# Side-chain substitutions in a nanobody against a Streptomyces proteinase inhibitor

The site on this SSI family serine proteinase inhibitor from Streptomyces posed a problem of mixed chemistry. Its strands displayed nonpolar side chains beside acidic, amide and basic groups, so a binder had to cover greasy surface without leaving polar groups buried and unpaired. All structures and binding effects here were computed, not measured, and may be mistaken.

Target sequence: MSIRYARAARSVPFLATTAAALAISMATPAMAAAPPGPSADLGILVFHGDDIRQYGLECAPDGGSHPDAGTACDQLRKVDGNLLTLRPGSHPACQKPETDPVDVEIMGRWNGMITVFNERYPNPKCAEVSAGLVVPVH

Starting nanobody: QVQLQESGGGLVQPGGSLRLSCAASGTIFSLLPMGWYRQAPGKERELVASITSQGRTNYAESVEGRFTISRDNVKNTLYLQMNSLKPEDTAMYYCRDLFFGSWGQGTQVTVSS

The two are predicted to dock like this:
Amino acid sequence: MSIRYARAARSVPFLATTAAALAISMATPAMAAAPPGPSADLGILVFHGDDIRQYGLECAPDGGSHPDAGTACDQLRKVDGNLLTLRPGSHPACQKPETDPVDVEIMGRWNGMITVFNERYPNPKCAEVSAGLVVPVH
Amino acid sequence: QVQLQESGGGLVQPGGSLRLSCAASGTIFSLLPMGWYRQAPGKERELVASITSQGRTNYAESVEGRFTISRDNVKNTLYLQMNSLKPEDTAMYYCRDLFFGSWGQGTQVTVSS
């Protein structure tokens, strides 16, 4: 007397799932929210004598190696990434002879567009008052 | 990504001159700020000169007036003209892409009588 075991395959019937599950899954991709604002990924270089400092600035979300990305990104959002607003203005520090120059180079993307900025400031104080919210100047 | 190849190093007597070259490939050279660094035996690698993408230059105090950094954006080449060389200029010289941080292999400069 031998007992032979037949294994019952019970997995067949659930392939006839309802069309309601497909309607639910099609609704899930609509959860995307509006973007939080213009994204950015900028490399910032600060040249002062033989000192070169480099920062990464990310916006939306705000971050990178920049020491205060939140403040920098807020300033950039106010001007919609217009880096020409970082140029020397009429401040008295910017009217002095170029005896201690600071060079700034910025390159990357703002809102998907390639963005480039290059400026020489006559001294660190001019760089600070002109660009200090975005460009860390010591 | 950026590939850098230095050349022009060698042995020179004090007061002599050398011109270093750095050939760049693999990206848009004209957009990159560049630098020359050097490392003497037993010392840390130090910046010698830098040049922005717009051609603005900066120099270490120890080489100012003697060395000139320049670039040729048509040839994708960085240069360092070194005049009035001193024994303390003896070092391995490296070019660097300051935006992406790539280094060349270095070229030896030896200033010796």

Residues were numbered sequentially along each chain, not by an antibody scheme. Each trial modified the working design, the best one up to that point.

## Trial 1: P33→I and F99→M

Binder P33, in CDR1, rested on target L45, F47 and E105. F99, in CDR3, lay against target G43 and M107, with a backbone hydrogen bond to target Q54. The variant, set against the working design, was a far weaker predicted binder. No reliable binding geometry emerged, and neither substitution could be blamed individually.

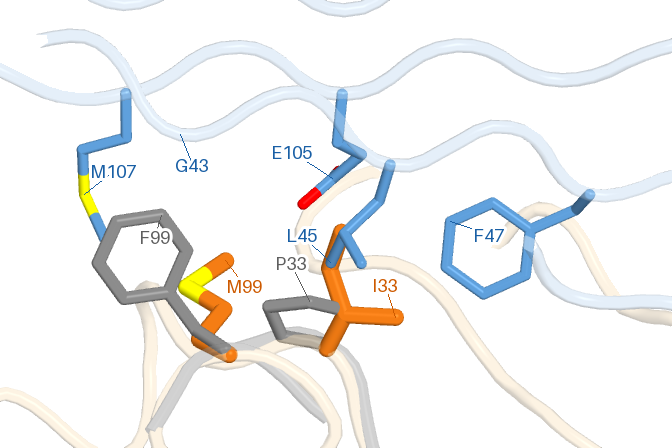
P33→I and F99→M overlaid on the earlier pose, with old side chains gray, new ones orange, and target G43, L45, F47, E105 and M107 blue. Here and below, any dashes link polar atoms that lie close in one sampled model; only those that persist from model to model count as bonds in the text.

## Trial 2: S53→H

Binder S53, in CDR2, hydrogen-bonded to target E105 and N118 and also made a backbone hydrogen bond to E105. The computed result was much weaker binding. The variant could not be placed with confidence, suggesting that an imidazole could not replace the small hydroxyl in this polar network.

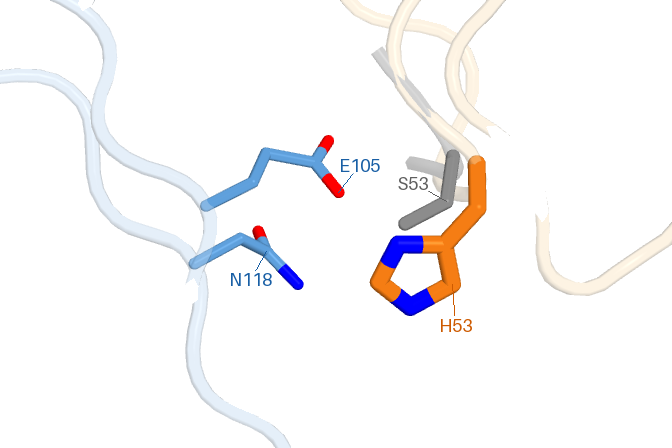
S53→H beside target E105 and N118.

## Trial 3: S53→L and R56→Y

The same serine changed along with CDR2 residue R56, which formed a salt bridge with target D103 and touched E119 and the like-charged R120. Predicted binding worsened. L53 lay against target E105 and N118, and Y56 against D103 and R120. Nonpolar packing probably failed to repay the lost hydrogen bonds and salt bridge.

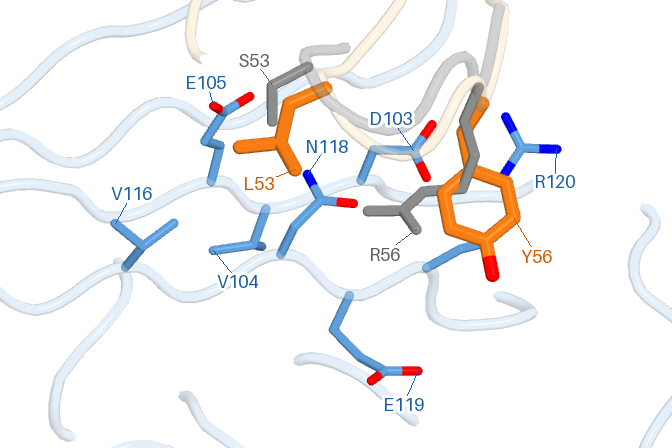
S53→L and R56→Y with target D103, E105, N118 and R120.

## Trial 4: I28→Y

Binder I28, in CDR1, had no persistent contact with the target. Against the working design, I28→Y was modelled as roughly equivalent and was not retained. Tyrosine also found no lasting partner, which probably explained the indifference.

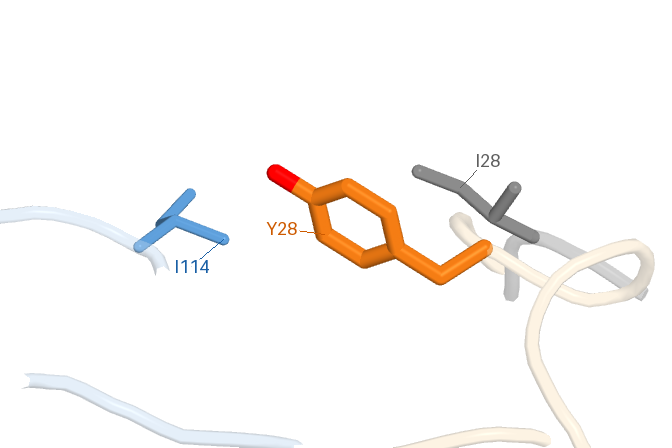
I28→Y with target I114.

## Trial 5: T52→M

Binder T52, in CDR2, touched target F47 and D103. The calculation suggested essentially unchanged binding, and threonine stayed. M52 contacted target D103 and E105, apparently exchanging one contact for another of similar value.

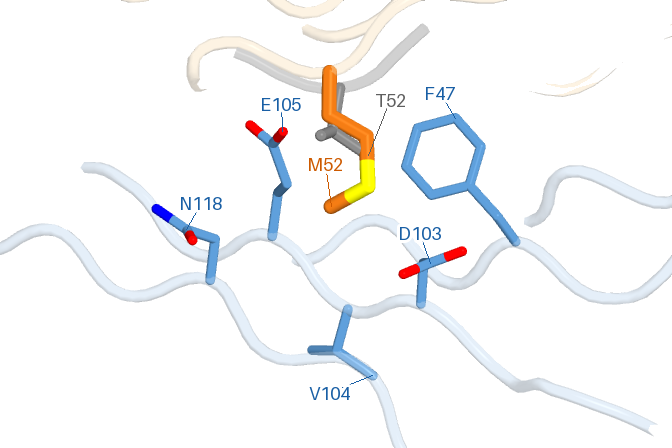
T52→M near target F47, D103 and E105.

## Trial 6: P33→Y and Y59→L

Binder P33 sat on target L45, F47 and E105, whereas CDR2 residue Y59 only grazed target G49. This variant was predicted to be a much weaker binder than the working design. Its placement was uncertain. Tyrosine may have been too bulky at position 33, although Y59→L could also have contributed.

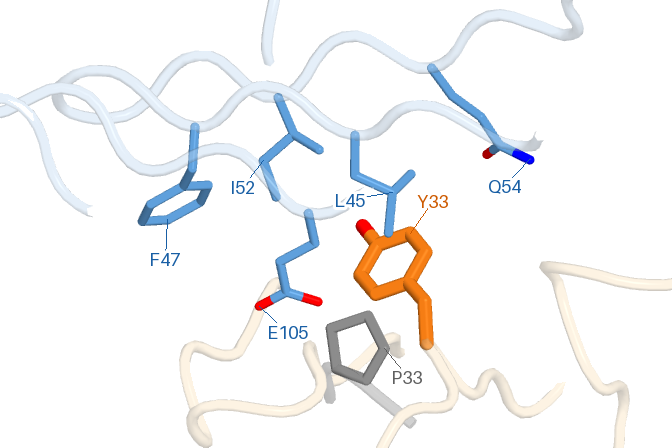
P33→Y with target L45, F47 and E105.

## Trial 7: S53→Y and N58→E

In CDR2, S53 hydrogen-bonded to target E105 and N118, and N58 to target D103. Computation gave far weaker binding, with no dependable complex. A ring crowding the serine's site and a carboxylate repelled by D103 were both plausible causes.

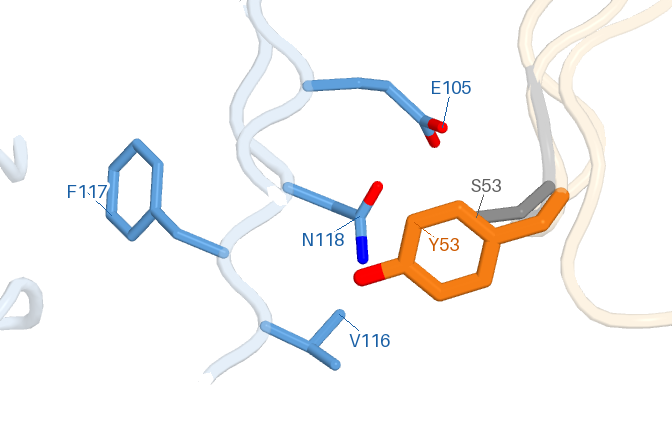
S53→Y overlaid on the earlier pose, near target E105, V116 and N118.

## Trial 8: S53→G and F99→D

These substitutions removed the binder hydroxyl facing target E105 and N118 and the ring covering target G43 and M107. Modelled binding worsened sharply, and no clear pose remained. Lost hydrogen bonding, a charge against nonpolar surface, or both may have been responsible.

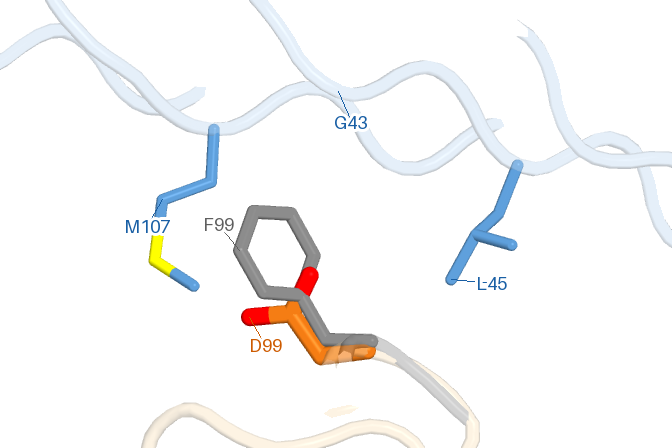
F99→D overlaid on the earlier pose, with target G43, L45 and M107.

## Trial 9: S53→Y and Q54→R

Binder S53, the partner of target E105 and N118, changed with its CDR2 neighbor Q54, which leaned on N118. Relative to the working design, the pair was predicted to bind far more weakly. New contacts could not be assigned, but the result again fitted a need for serine at position 53. The arginine's own effect remained unknown.

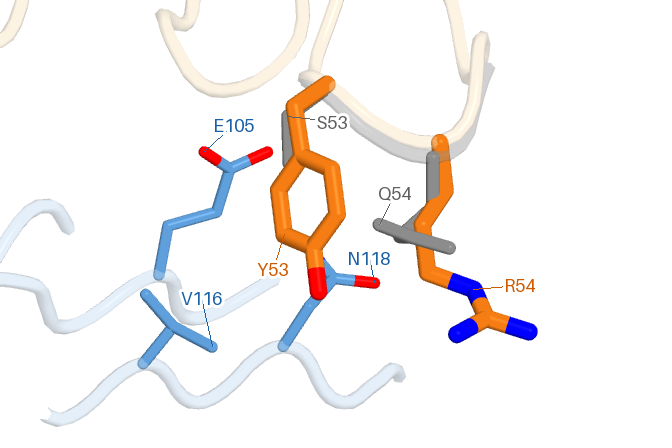
S53→Y and Q54→R near target E105, V116 and N118.

## Trial 10: L98→D

Binder L98, in CDR3, nestled against target F47 and I52. Modelling suggested much poorer binding and yielded no trustworthy arrangement. Aspartate probably gave up hydrophobic contact while bringing a charge that was costly to strip of water.

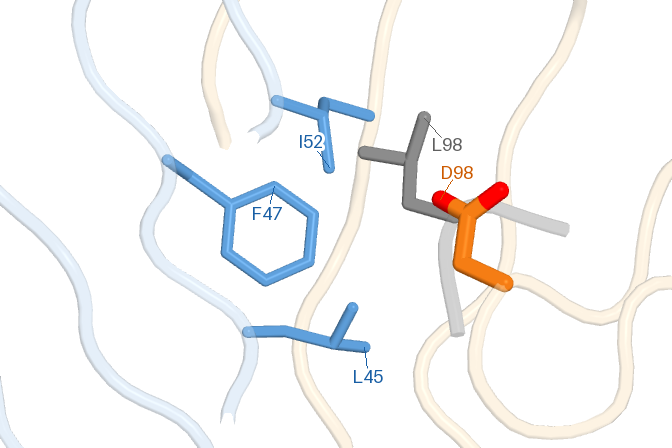
L98→D beside target L45, F47 and I52.

## Trial 11: F99→H

Binder F99 covered target G43 and M107 and made a backbone hydrogen bond to target Q54. The histidine variant was a stronger predicted binder and became the working design.

H99 kept those contacts, reached target L45 and I106, and hydrogen-bonded to the backbone of M107. Imidazole likely suited this spot because it offered both a flat face for packing and a nitrogen able to pair with the strand's backbone.

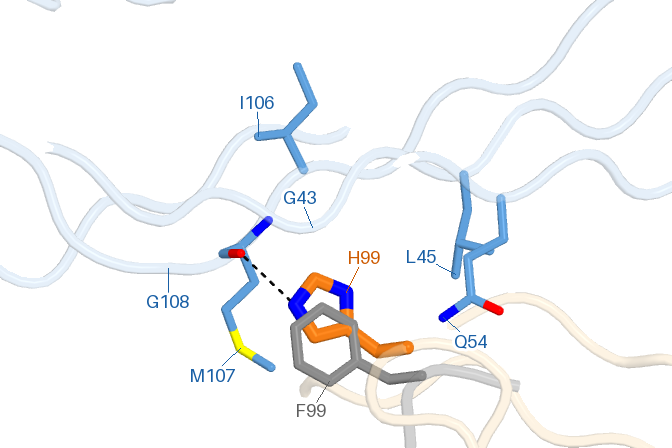
F99→H among target G43, L45, Q54, I106 and M107.

## Trial 12: Q54→E

In the working design, now carrying H99, binder Q54 rested against target N118. Much weaker binding was computed for the glutamate, and the pose became uncertain. Because the side chains were similar in size, the likely cost in this setting was negative charge near target E105.

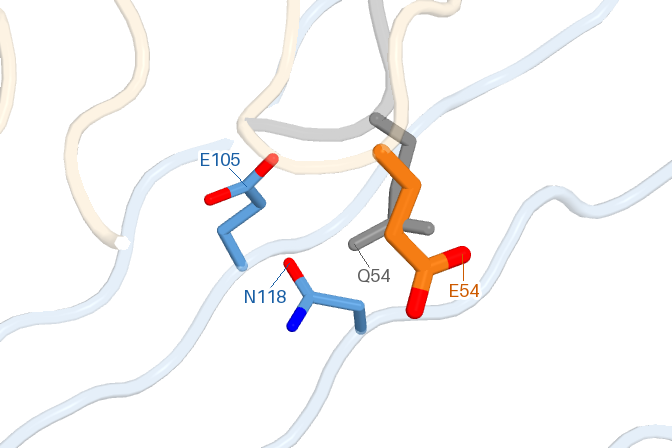
Binder Q54→E with target E105 and N118.

## Trial 13: I28→Y and Q54→E

Binder I28 lacked a stable target partner, while binder Q54 touched target N118. Predicted binding deteriorated greatly, again without a credible complex. Tyrosine at position 28 evidently did not offset the glutamate.

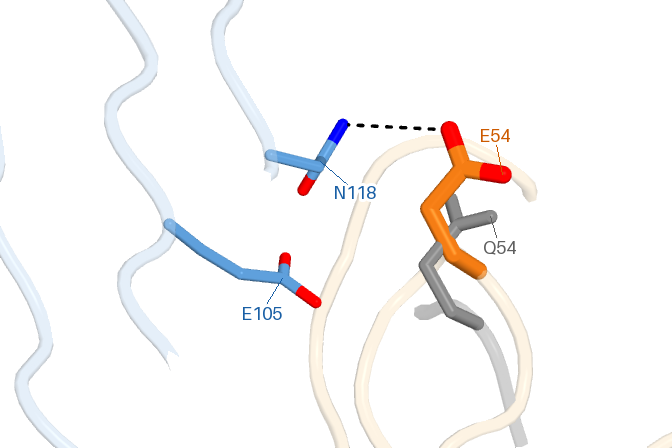
Binder Q54→E near target E105 and N118.

## Trial 14: S53→R and Y59→F

Binder S53 held its hydrogen bonds to target E105 and N118, and Y59 brushed target D50. Compared with the working design, modelled binding was far weaker, and the orientation was unresolved. Arginine's size may have outweighed any attraction to E105, though the loss of the Y59 hydroxyl was not tested separately.

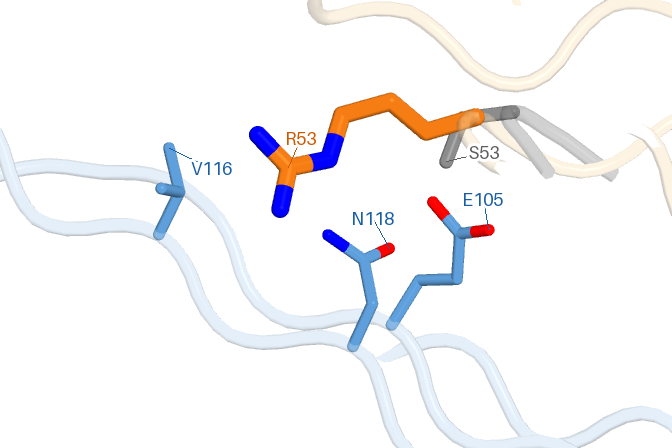
S53→R beside target E105, V116 and N118.

## Trial 15: P33→A and Q54→E

Binder P33 pressed on target L45, F47 and E105, and binder Q54 on target N118. The calculation suggested far better binding, and both substitutions joined H99 in the working design.

The pose shifted. A33 only skimmed the proline's former partners, while E54 touched N118 and lay close to the like-charged E105. In CDR3, H99 gained contact with target E105, and F100 with target L42 and G43. Binder R56 no longer packed against target R120, nor L98 against F47, and N58 lost a hydrogen bond to the backbone of target G49.

Since Q54→E alone had been strongly unfavorable, P33→A accounted for the reversal. The smaller residue may have let the nanobody settle into a position that engaged CDR3 more fully and tolerated the glutamate. Whether E54 helped in that pose was unknown, because alanine was not tried alone.

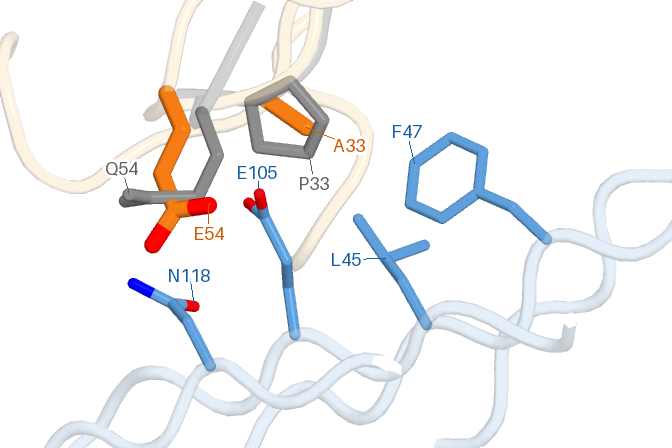
P33→A and Q54→E with target L45, F47, E105 and N118.

## Trial 16: N58→Q and H99→L

Binder N58 now hydrogen-bonded to target D50. H99 contacted target G43, L45, E105, I106 and M107, with a backbone hydrogen bond to target Q54. The variant was a far weaker predicted binder than the working design and was discarded.

Q58 lost the D50 bond and merely grazed target F47 and G49. L99 kept the backbone bond but packed only against G43 and L45. Binder F100 lost target L42, and E54 was no longer close to E105. The lost contacts probably outweighed any relief of repulsion, but the substitutions' shares could not be separated.

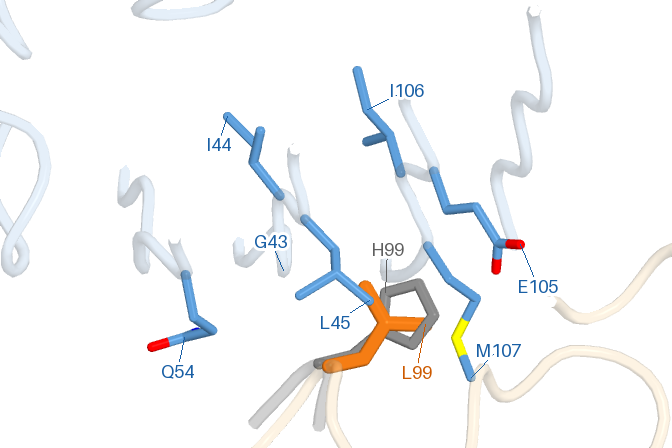
H99→L among target G43, L45, E105, I106 and M107.

## The resulting design

The best design came from trial 15 and carried P33→A, Q54→E and F99→H. It was predicted to bind far better than the starting nanobody, with a confidently modelled interface.

Final sequence: QVQLQESGGGLVQPGGSLRLSCAASGTIFSLLAMGWYRQAPGKERELVASITSEGRTNYAESVEGRFTISRDNVKNTLYLQMNSLKPEDTAMYYCRDLHFGSWGQGTQVTVSS

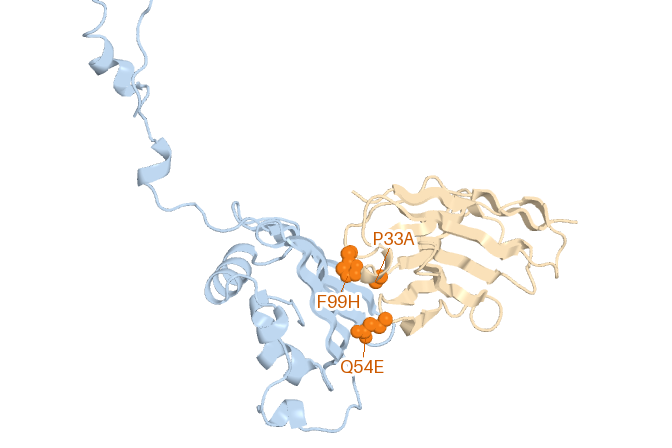
The final complex, with the target pale blue, the binder pale orange, and the substituted side chains A33, E54 and H99 as orange spheres.

## What the target favored

The predictions favored a CDR3 that covered the target's nonpolar strand surface: leucine at binder position 98 against L45, histidine at 99 across G43, L45 and E105 to M107, and phenylalanine at 100 over D41 to G43 and M107. In CDR1, I28 and L31 added hydrophobic contact with target I114, M107 and V116. A small alanine was preferred at position 33, at least alongside E54.

In CDR2, the predictions favored polar partners: serine at 53 for target E105 and, on evidence from paired substitutions only, arginine at 56 for D103 and asparagine at 58 for D50. Positions 28 and 52 each tolerated a larger residue in the starting design, without gain. The predictions argued against replacing S53, placing aspartate at 98, or introducing E54 while keeping P33. Less certainly, they also disfavored bulk at 33 and acidic or nonaromatic side chains at 99.